# Reshaping a helical minibinder against an Hpt domain-containing protein

The starting design is an 87-residue minibinder built from two helices, and it has no settled place on its target, an Hpt domain-containing protein from Aestuariicella hydrocarbonica. All the structures and binding effects described here are computed, not measured.

Target sequence: MQSAVLEEFRRCADPYVEELSVAIAGQDRSGVRALAHKLKSSCRAIGASALGDQCEVLEQLAEDGSWDKLQALELRVQLLMAKVIEAIDAVVDA

Starting binder: SEEDKKFYEEILRLIENIIEDSKQIIENTNLLDLVIEEGLEKGEDLEIVIKNIIILLKGIIALGEDIEKDIKKIKEKIEKYRERKRQ

Structure prediction before any mutation:
Amino acid sequence: MQSAVLEEFRRCADPYVEELSVAIAGQDRSGVRALAHKLKSSCRAIGASALGDQCEVLEQLAEDGSWDKLQALELRVQLLMAKVIEAIDAVVDA
Amino acid sequence: SEEDKKFYEEILRLIENIIEDSKQIIENTNLLDLVIEEGLEKGEDLEIVIKNIIILLKGIIALGEDIEKDIKKIKEKIEKYRERKRQ
């Protein structure tokens, strides 16, 4: 049986990505940092290292990074999340 | 000397920042292929694909500007250090 951790991550992924998008659009730097930190921890729990590393970069840049850098990083997180979700869906649906 | 150690530490910190910015440029560049590939495979609207490309390119430009600033700082610090040593 696949871990309940994978299913919990899957359930929370869309809300976290939406909250991140809202925080960036609202220029809420502390919100971006807090969300990046939470997502990083979730990624580490399931072994999604590449996504976790990008969340760490986002966390590090949240307070001081230019918005162009933060928007590009949001897109990187979004693209990597889609790949993680595809992998989880392949495992969970099997 | 303490002044020499501070000089070298400041130079190394700027070099480390440049290396990190370069790594992030490479990551954005690698994702350009993914954005195009996913767009073609999933039949995404061309406007959305182009918008995502522009987001990644703006990130690359911002990182390049930070690298240029750090290189200028390195040049200035080296010039000041050389002037002090000549006096």
């Amino acid at each position: 049986m696949q871990s309940a951790v994978l299913e919990e991550f899957r359930r929370c992924a869309d809300p976290y990505v939406e909250e991140l998008s809202v925080a960036i659009a609202g220029q809420d730097r502390s919100g971006v940092r807090a969300l990046a930190h939470k997502l990083k921890s979730s990624c580490r729990a399931i072994g999604a290292s590449a996504l976790g590393d990008q969340c760490e970069v986002l966390e590090q840049l949240a307070e001081d990074g230019s918005w162009d850098k933060l928007q590009a990083l949001e897109l990187r997180v979004q693209l990597l999340m889609a790949k993680v979700i595809e992998a989880i869906d392949a495992v969970v649906d099997a | 000397s303490e002044e020499d150690k501070k000089f070298y530490e400041e130079i190394l910190r700027l070099i480390e920042n440049i290396i990190e910015d370069s790594k992030q440029i490479i990551e954005n560049t690698n994702l350009l292929d993914l954005v195009i590939e996913e767009g073609l495979e999933k039949g995404e609207d061309l406007e959305i694909v182009i918008k995502n490309i522009i987001i990644l390119l703006k990130g690359i430009i911002a990182l390049g500007e930070d690298i240029e600033k750090d290189i200028k700082k390195i040049k200035e610090k080296i010039e000041k250090y050389r002037e002090r040593k000549r006096q």

Each design makes one or more substitutions in the incumbent, the best binder so far, and is judged against it. The starting design is the first incumbent.

1. Does E27K/N28K/E38D raise predicted binding? It doesn't; it lowers it. All three substitutions sit in the binder's first helix, where two lysines replace an acid and a neutral amide, and Glu38 is shortened to aspartate. The helix becomes considerably more positive, but neither version docks reliably, so there are no contacts to explain the decline. The starting design stays.

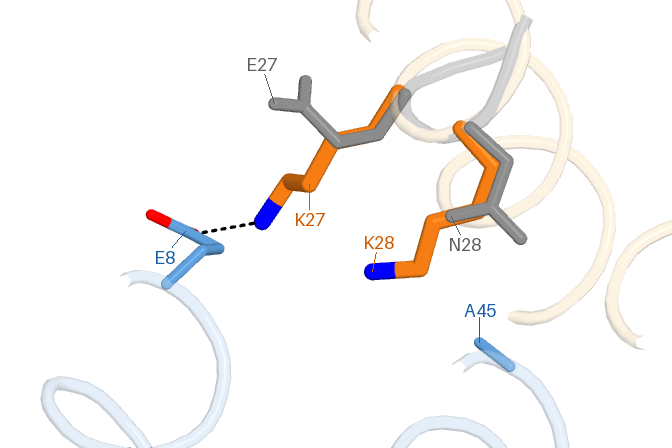
E27K and N28K near target Glu8 and Ala45, with the old binder laid onto the new pose, old side chains in gray, new ones in orange and target residues in blue. Each close-up shows one of several predicted models, with close polar atoms joined by dashes; the text goes by what most predictions agree on, which may be fewer bonds.

2. With L56F/K58H/G59N, is binding to the target tightened or loosened? Loosened, by the look of the prediction. This cluster in the second helix trades a leucine for an aromatic ring, removes most of a positive charge and gives Gly59 a polar side chain. The binder's placement remains uncertain, and the loss can't be assigned to any one substitution. None is kept.

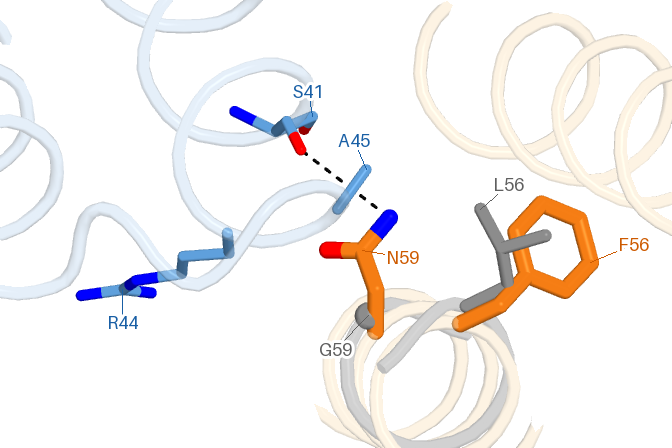
G59N and L56F near target Ser41, Arg44 and Ala45, with the old binder superimposed on the new pose.

3. Does Q24M/L31V/G59Q compromise binding? Yes, computed binding is compromised. In the first helix, Gln24 gives up its hydrogen-bonding amide and Leu31 shrinks to valine, which is generally less comfortable in a helix. In the second, Gly59 grows into a long polar residue. No dependable interface emerges to show which of these matters, and the incumbent stands.

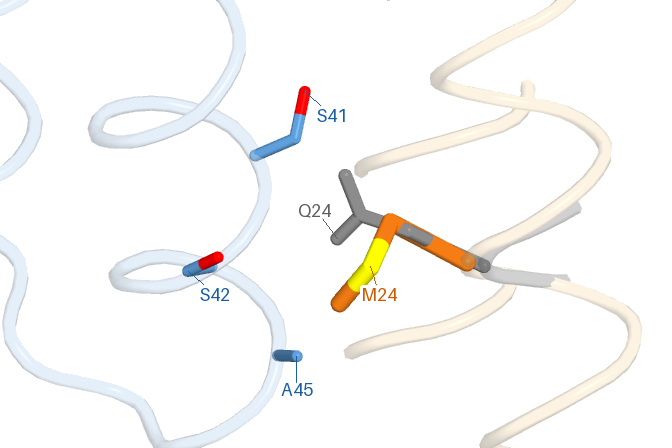
Q24M near target Ser41, Ser42 and Ala45, with the old binder laid onto the new pose.

4. Does Q24M/L34T/G59P raise binding? It doesn't; it is predicted to lower it. Methionine again replaces Gln24, a smaller polar threonine replaces Leu34, and proline lands within the second helix. Proline cannot donate a backbone hydrogen bond and often kinks a helix. That makes it a reasonable suspect, though only on general chemical grounds, since the binder still has no clear position. The design is dropped.

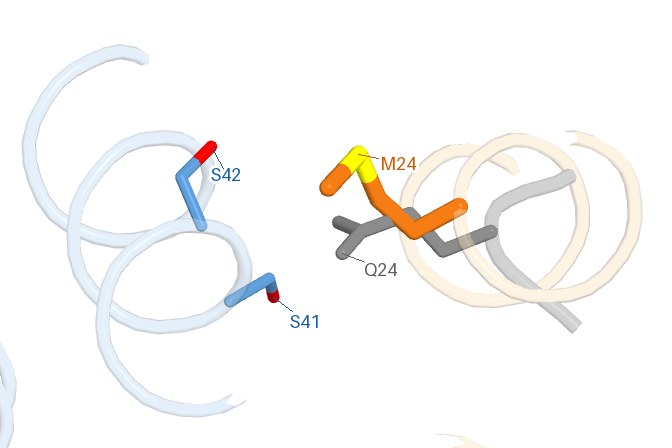
Q24M beside target Ser41 and Ser42, with the old binder overlaid on the new pose.

5. With I15L/I54L/A62N, is binding tightened or loosened? Loosened, going by the calculation. One isoleucine in each helix becomes leucine, which preserves size but moves the branch point, and Ala62 in the second helix becomes a larger, polar asparagine. Without a trustworthy pose before or after, the cause stays open. The starting design carries on.

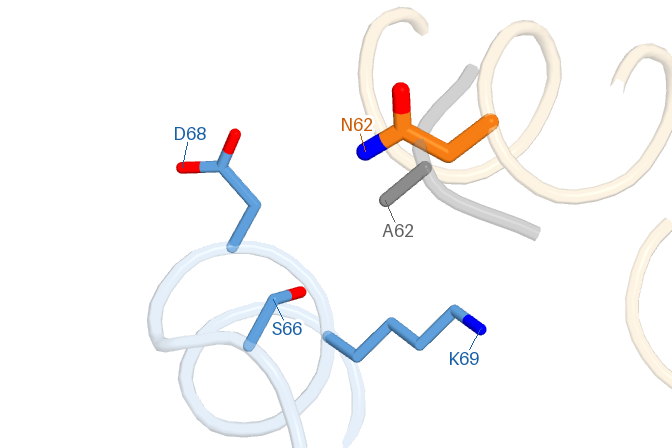
A62N with target Ser66, Asp68 and Lys69.

6. Does N28Q/I55Y compromise binding? Yes, modelled binding suffers. The amide at position 28 in the first helix extends by one carbon, while Ile55 in the second gives way to a broad aromatic ring with a hydroxyl tip. Tyrosine is the more drastic change, but the two are not tested separately and the docking is still unresolved. Both are discarded.

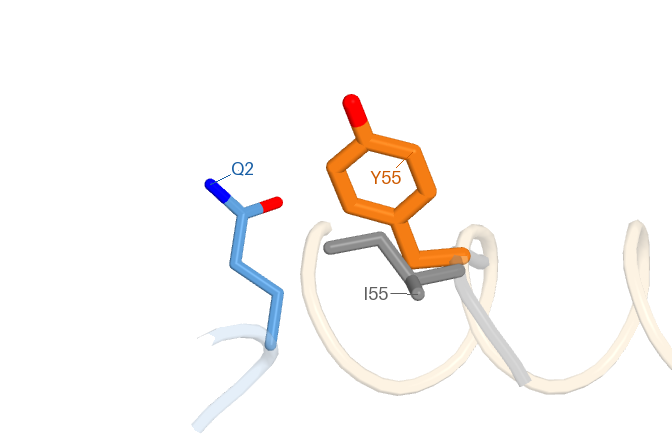
I55Y near target Gln2, with the old binder superimposed on the new pose.

7. Does L12I raise binding? It doesn't; predicted binding is flat. This swap early in the first helix keeps the size and greasiness of the side chain and alters only its shape. The binder finds no definite site with either residue, and the incumbent keeps Leu12.

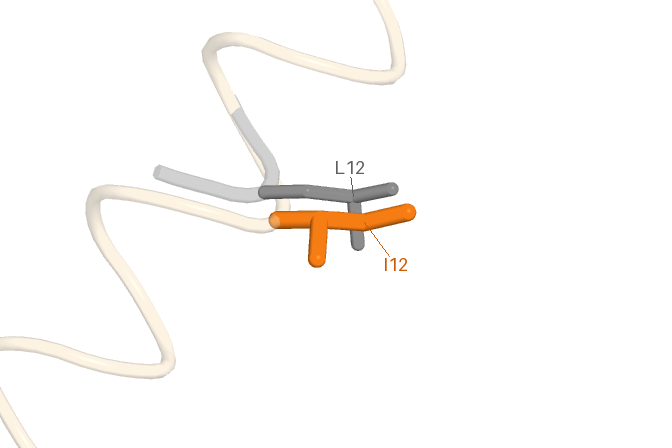
L12I, with no target residue close enough to be drawn.

8. With G59A, is binding to the target tightened or loosened? Tightened, by the look of the model. The binder now takes up a defined position, with Ala59 in its second helix just grazing target Asp68, Lys69 and Ala72. Such light contact suggests that the added methyl group may help partly by steadying the helix, which alanine does better than glycine. The close approach could also explain why asparagine, glutamine and proline fare poorly here, although each comes with other substitutions. G59A becomes the incumbent.

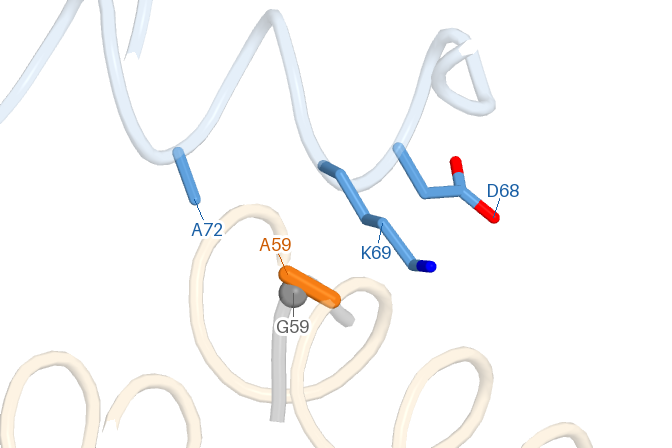
G59A with target Asp68, Lys69 and Ala72.

9. Does D21N/A59G compromise binding? It doesn't; it strengthens predicted binding by a wide margin. Position 21 in the first helix brushes target Lys69 before and after, and the restored Gly59 skims the same residues as alanine. Elsewhere, binder Ile55 comes to rest against target Leu75. Because position 59 is back where it began, this design differs from the start only by D21N, which therefore accounts for the gain over the start. The local contacts don't say why. One possibility is that a neutral amide is easier to shield from water than an aspartate with no firm charge partner. This is the new incumbent, with Asn21 and Gly59.

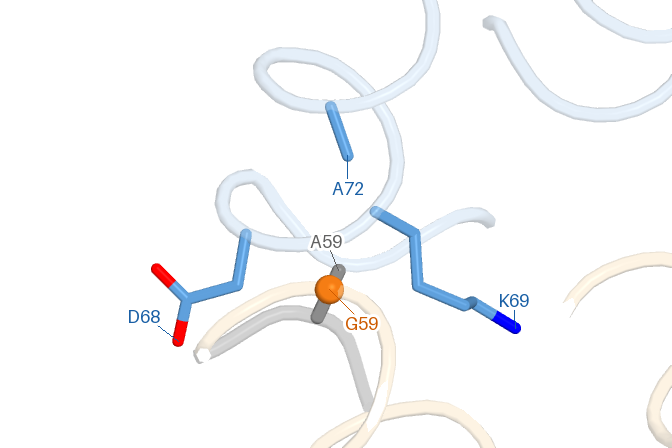
A59G with target Asp68, Lys69 and Ala72.

10. Does Q24F/L56F raise binding? It doesn't; computed binding falls sharply. In the incumbent, Gln24 hydrogen-bonds to target Arg76, in part through backbone atoms, while Leu56 lies against target Leu75. With phenylalanine at both positions, the binder no longer docks reliably. A phenyl ring cannot replace the bonding of glutamine's amide, and it may fit poorly in leucine's space, so either substitution could be responsible. Neither is kept.

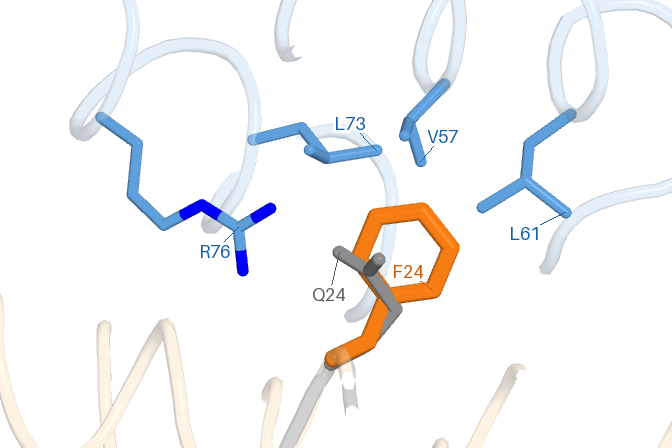
Q24F among target Val57, Leu61, Leu73 and Arg76, with the variant laid onto the earlier design's pose.

11. With A62E, is binding tightened or loosened? Greatly loosened, according to the prediction. Ala62 in the second helix sits lightly against target Ser66, Asp68 and Lys69, and glutamate here is enough to cost the binder its defined pose. Lys69 might look like a partner for an acid, but Asp68 is right beside it. Repulsion, crowding or both probably outweigh any attraction. Ala62 stays.

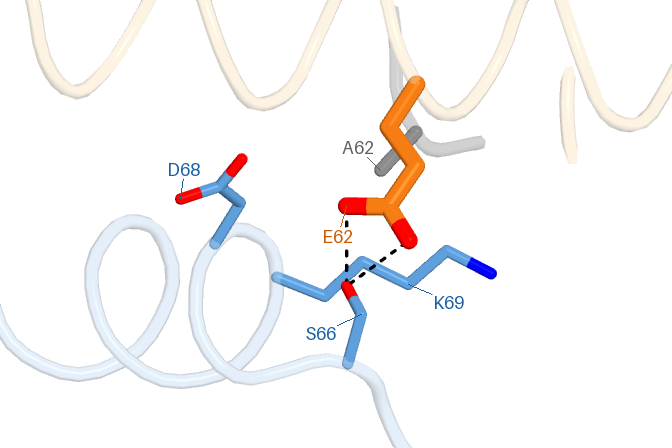
A62E with target Ser66, Asp68 and Lys69.

12. Does Q24Y/L31E compromise binding? Yes, modelled binding is badly compromised. Both positions are in the first helix, where Gln24 bonds to target Arg76 and Leu31 nestles against Arg76 and Leu79. After the substitutions, the binder's placement becomes uncertain. Tyrosine probably cannot reproduce the amide's geometry, and glutamate brings a charge to a spot beside a greasy target leucine. Their separate effects are unknown, and the incumbent is unchanged.

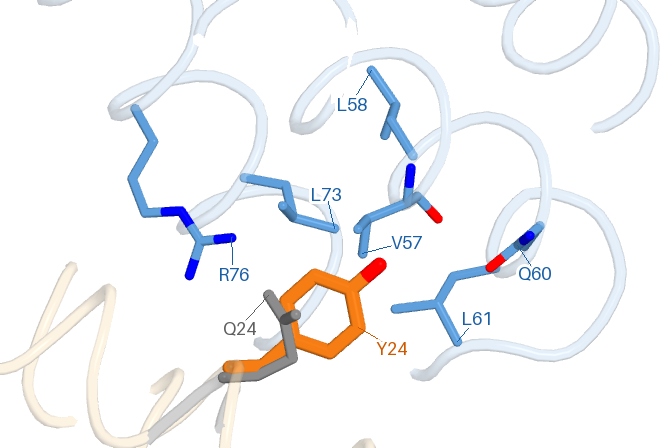
Q24Y among target Val57, Leu58, Gln60, Leu61, Leu73 and Arg76, with the variant overlaid on the earlier design's pose.

13. Does I15V/E68A raise binding? It doesn't; expected binding is about level. Binder Ile15 in the first helix and Glu68 in the second make no lasting contact with the target, and neither do their smaller replacements. Trimming a carbon and removing a charge seem to matter little outside the interface. The substitutions are not carried forward.

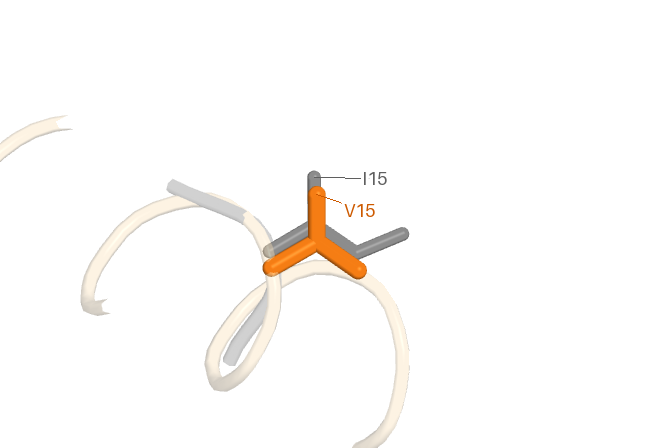
I15V, with no target residue near enough to appear.

14. With E16D/N28G/L63D, is binding to the target tightened or loosened? Tightened, the prediction suggests. Leu63 in the second helix simply leans on target Lys69, whereas Asp63 forms salt bridges with Lys69 and Arg76. In the first helix, Gly28 gives up asparagine's hydrogen bond to Arg76 and only grazes it, and position 16 has no steady contact either way. Other residues adjust: binder Asn21 now hydrogen-bonds to Lys69, Gln24 gains a hydrogen bond to target Gln54, and binder Glu27 shifts from Arg76 to Gln54. Placing an acid between positive target side chains is the likeliest source of the gain, though L63D is not tested alone. All three substitutions enter the incumbent.

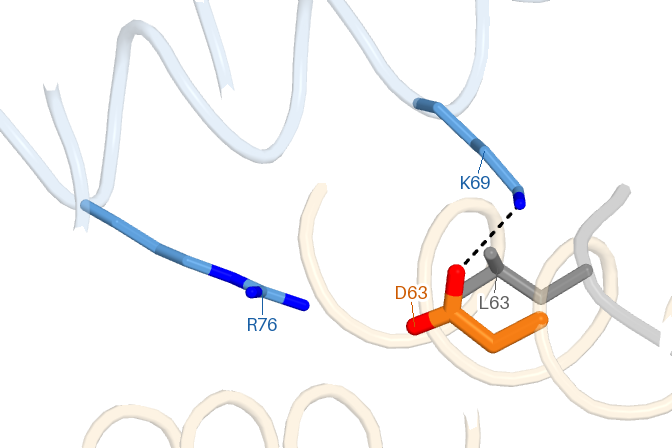
L63D with target Lys69 and Arg76.

15. Does N21R/L31R compromise binding? Yes, and the predicted loss is large. Arg21 loses asparagine's hydrogen bond to target Lys69 and finds no steady replacement. Arg31 still touches target Arg76 and Leu80 but lacks leucine's contact with Leu79. Binder Leu34 picks up Leu79 and Leu56 reaches Arg76, while the salt bridge from Asp63 to Arg76 disappears. Adding positive charges to the first helix, opposite a lysine and an arginine, plausibly works against this site. The incumbent holds.

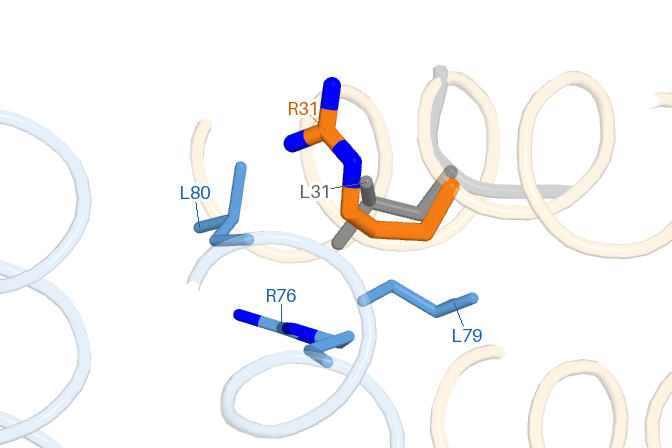
L31R with target Arg76, Leu79 and Leu80.

16. Does E27R/L56I raise binding? It doesn't; it lowers computed binding a great deal. Glu27 rests against target Gln54, whereas Arg27 only skims Gln54 and Arg76. Ile56 keeps leucine's contact with target Leu75. The damage extends along the first helix: Gln24 loses its hydrogen bond to Gln54 and its backbone hydrogen bond with Arg76, and Leu31 parts from target Leu80. Repulsion between Arg27 and Arg76 may nudge that helix out of place, though isoleucine's different shape could also contribute. Both are dropped.

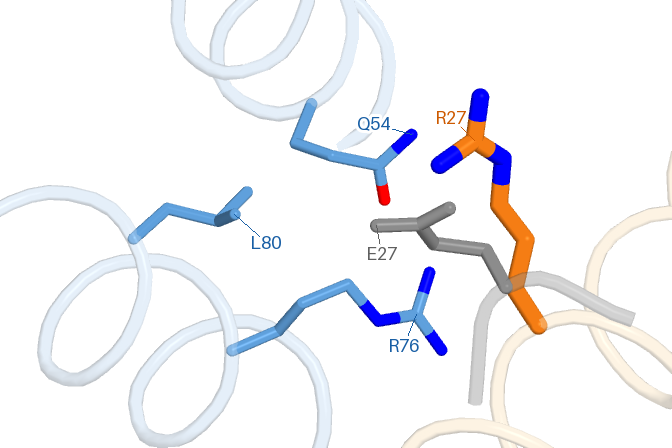
E27R with target Gln54, Arg76 and Leu80.

17. With E20D/I55A/L56M, is binding tightened or loosened? Much loosened, by the look of the model. Ile55 fits against target Gln71 and Leu75, but alanine there scarcely reaches Ala72 and Leu75. Met56 maintains the contact with Leu75. In the first helix, shortening Glu20 removes a faint contact with target Val57, Glu27 leaves target Gln54, and Leu34 gains target Leu79. Thinner hydrophobic cover around Leu75 is a plausible cause, although I55A can't be separated from its companions. The incumbent remains.

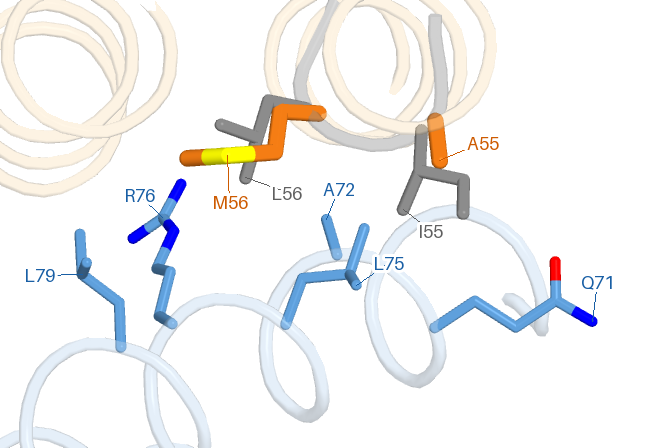
L56M and I55A with target Gln71, Ala72, Leu75, Arg76 and Leu79.

18. Does L12I compromise binding in the current incumbent? No, predicted binding is intact. With the binder now docked, position 12 in the first helix can be seen to lie outside the interface, with no persistent target contact as leucine or isoleucine. That fits the equally flat result in design 7. Leu12 is retained.

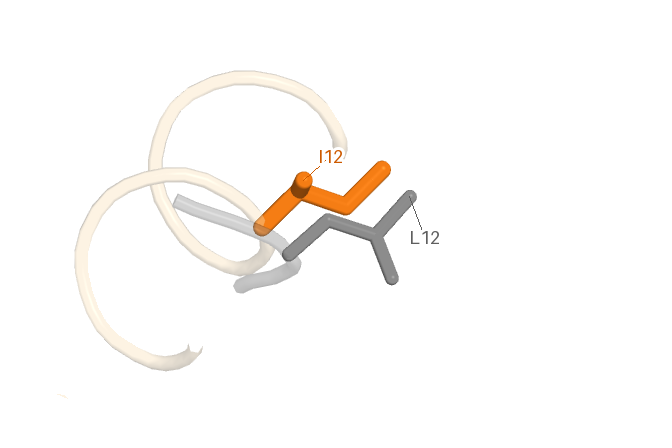
L12I, with no target residue within drawing range.

The best binder overall is design 14, which carries E16D/D21N/N28G/L63D relative to the start. It has a confidently modelled interface and is predicted to bind far better than the starting design.

Final binder: SEEDKKFYEEILRLIDNIIENSKQIIEGTNLLDLVIEEGLEKGEDLEIVIKNIIILLKGIIADGEDIEKDIKKIKEKIEKYRERKRQ

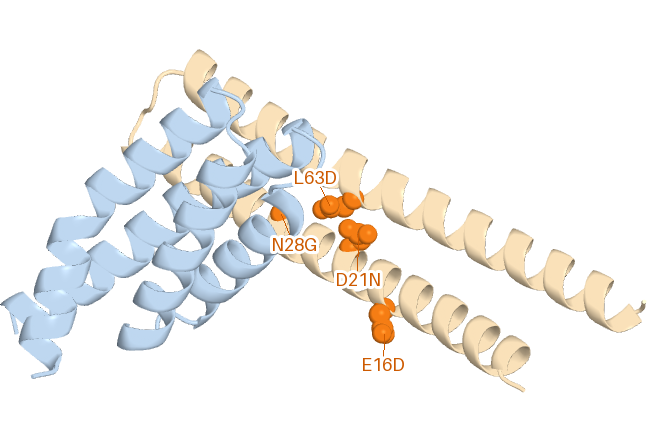
The whole final complex, with the target in pale blue, the binder in pale orange and the side chains that differ from the start as orange spheres.

The predictions favor a binder that meets target Lys69 and Arg76 with well-placed acids and amides. Binder Asp63 forms salt bridges with both, and Asp66 also pairs with Lys69. Asn21 hydrogen-bonds to Lys69 and is preferred to aspartate, so a positive neighbor does not always call for an acid. Gln24 bonds to target Gln54 and Arg76 while resting on Val57, and binder Glu27 sits against Gln54.

They also favor full-sized aliphatic side chains over the target's leucines. Binder Leu31 covers target Leu79 and Leu80 along with Arg76, and Val35 joins it on Leu79. Binder Ile55 and Leu56, together with Asn52, gather around target Leu75. A salt bridge from binder Glu38 to target Lys83 and a contact from binder Lys58 to target Asp68 round out the interface. Where the second helix passes close to Asp68 and Lys69, small residues do best: glycine or alanine at 59, and alanine at 62.

The clearest thing to avoid is glutamate at 62, which sharply weakens predicted binding by itself. The predictions also disfavor aromatic rings at 24, arginine at 21 or 27, a charge of either sign at 31 and alanine at 55, though each of those warnings comes from a design with more than one substitution.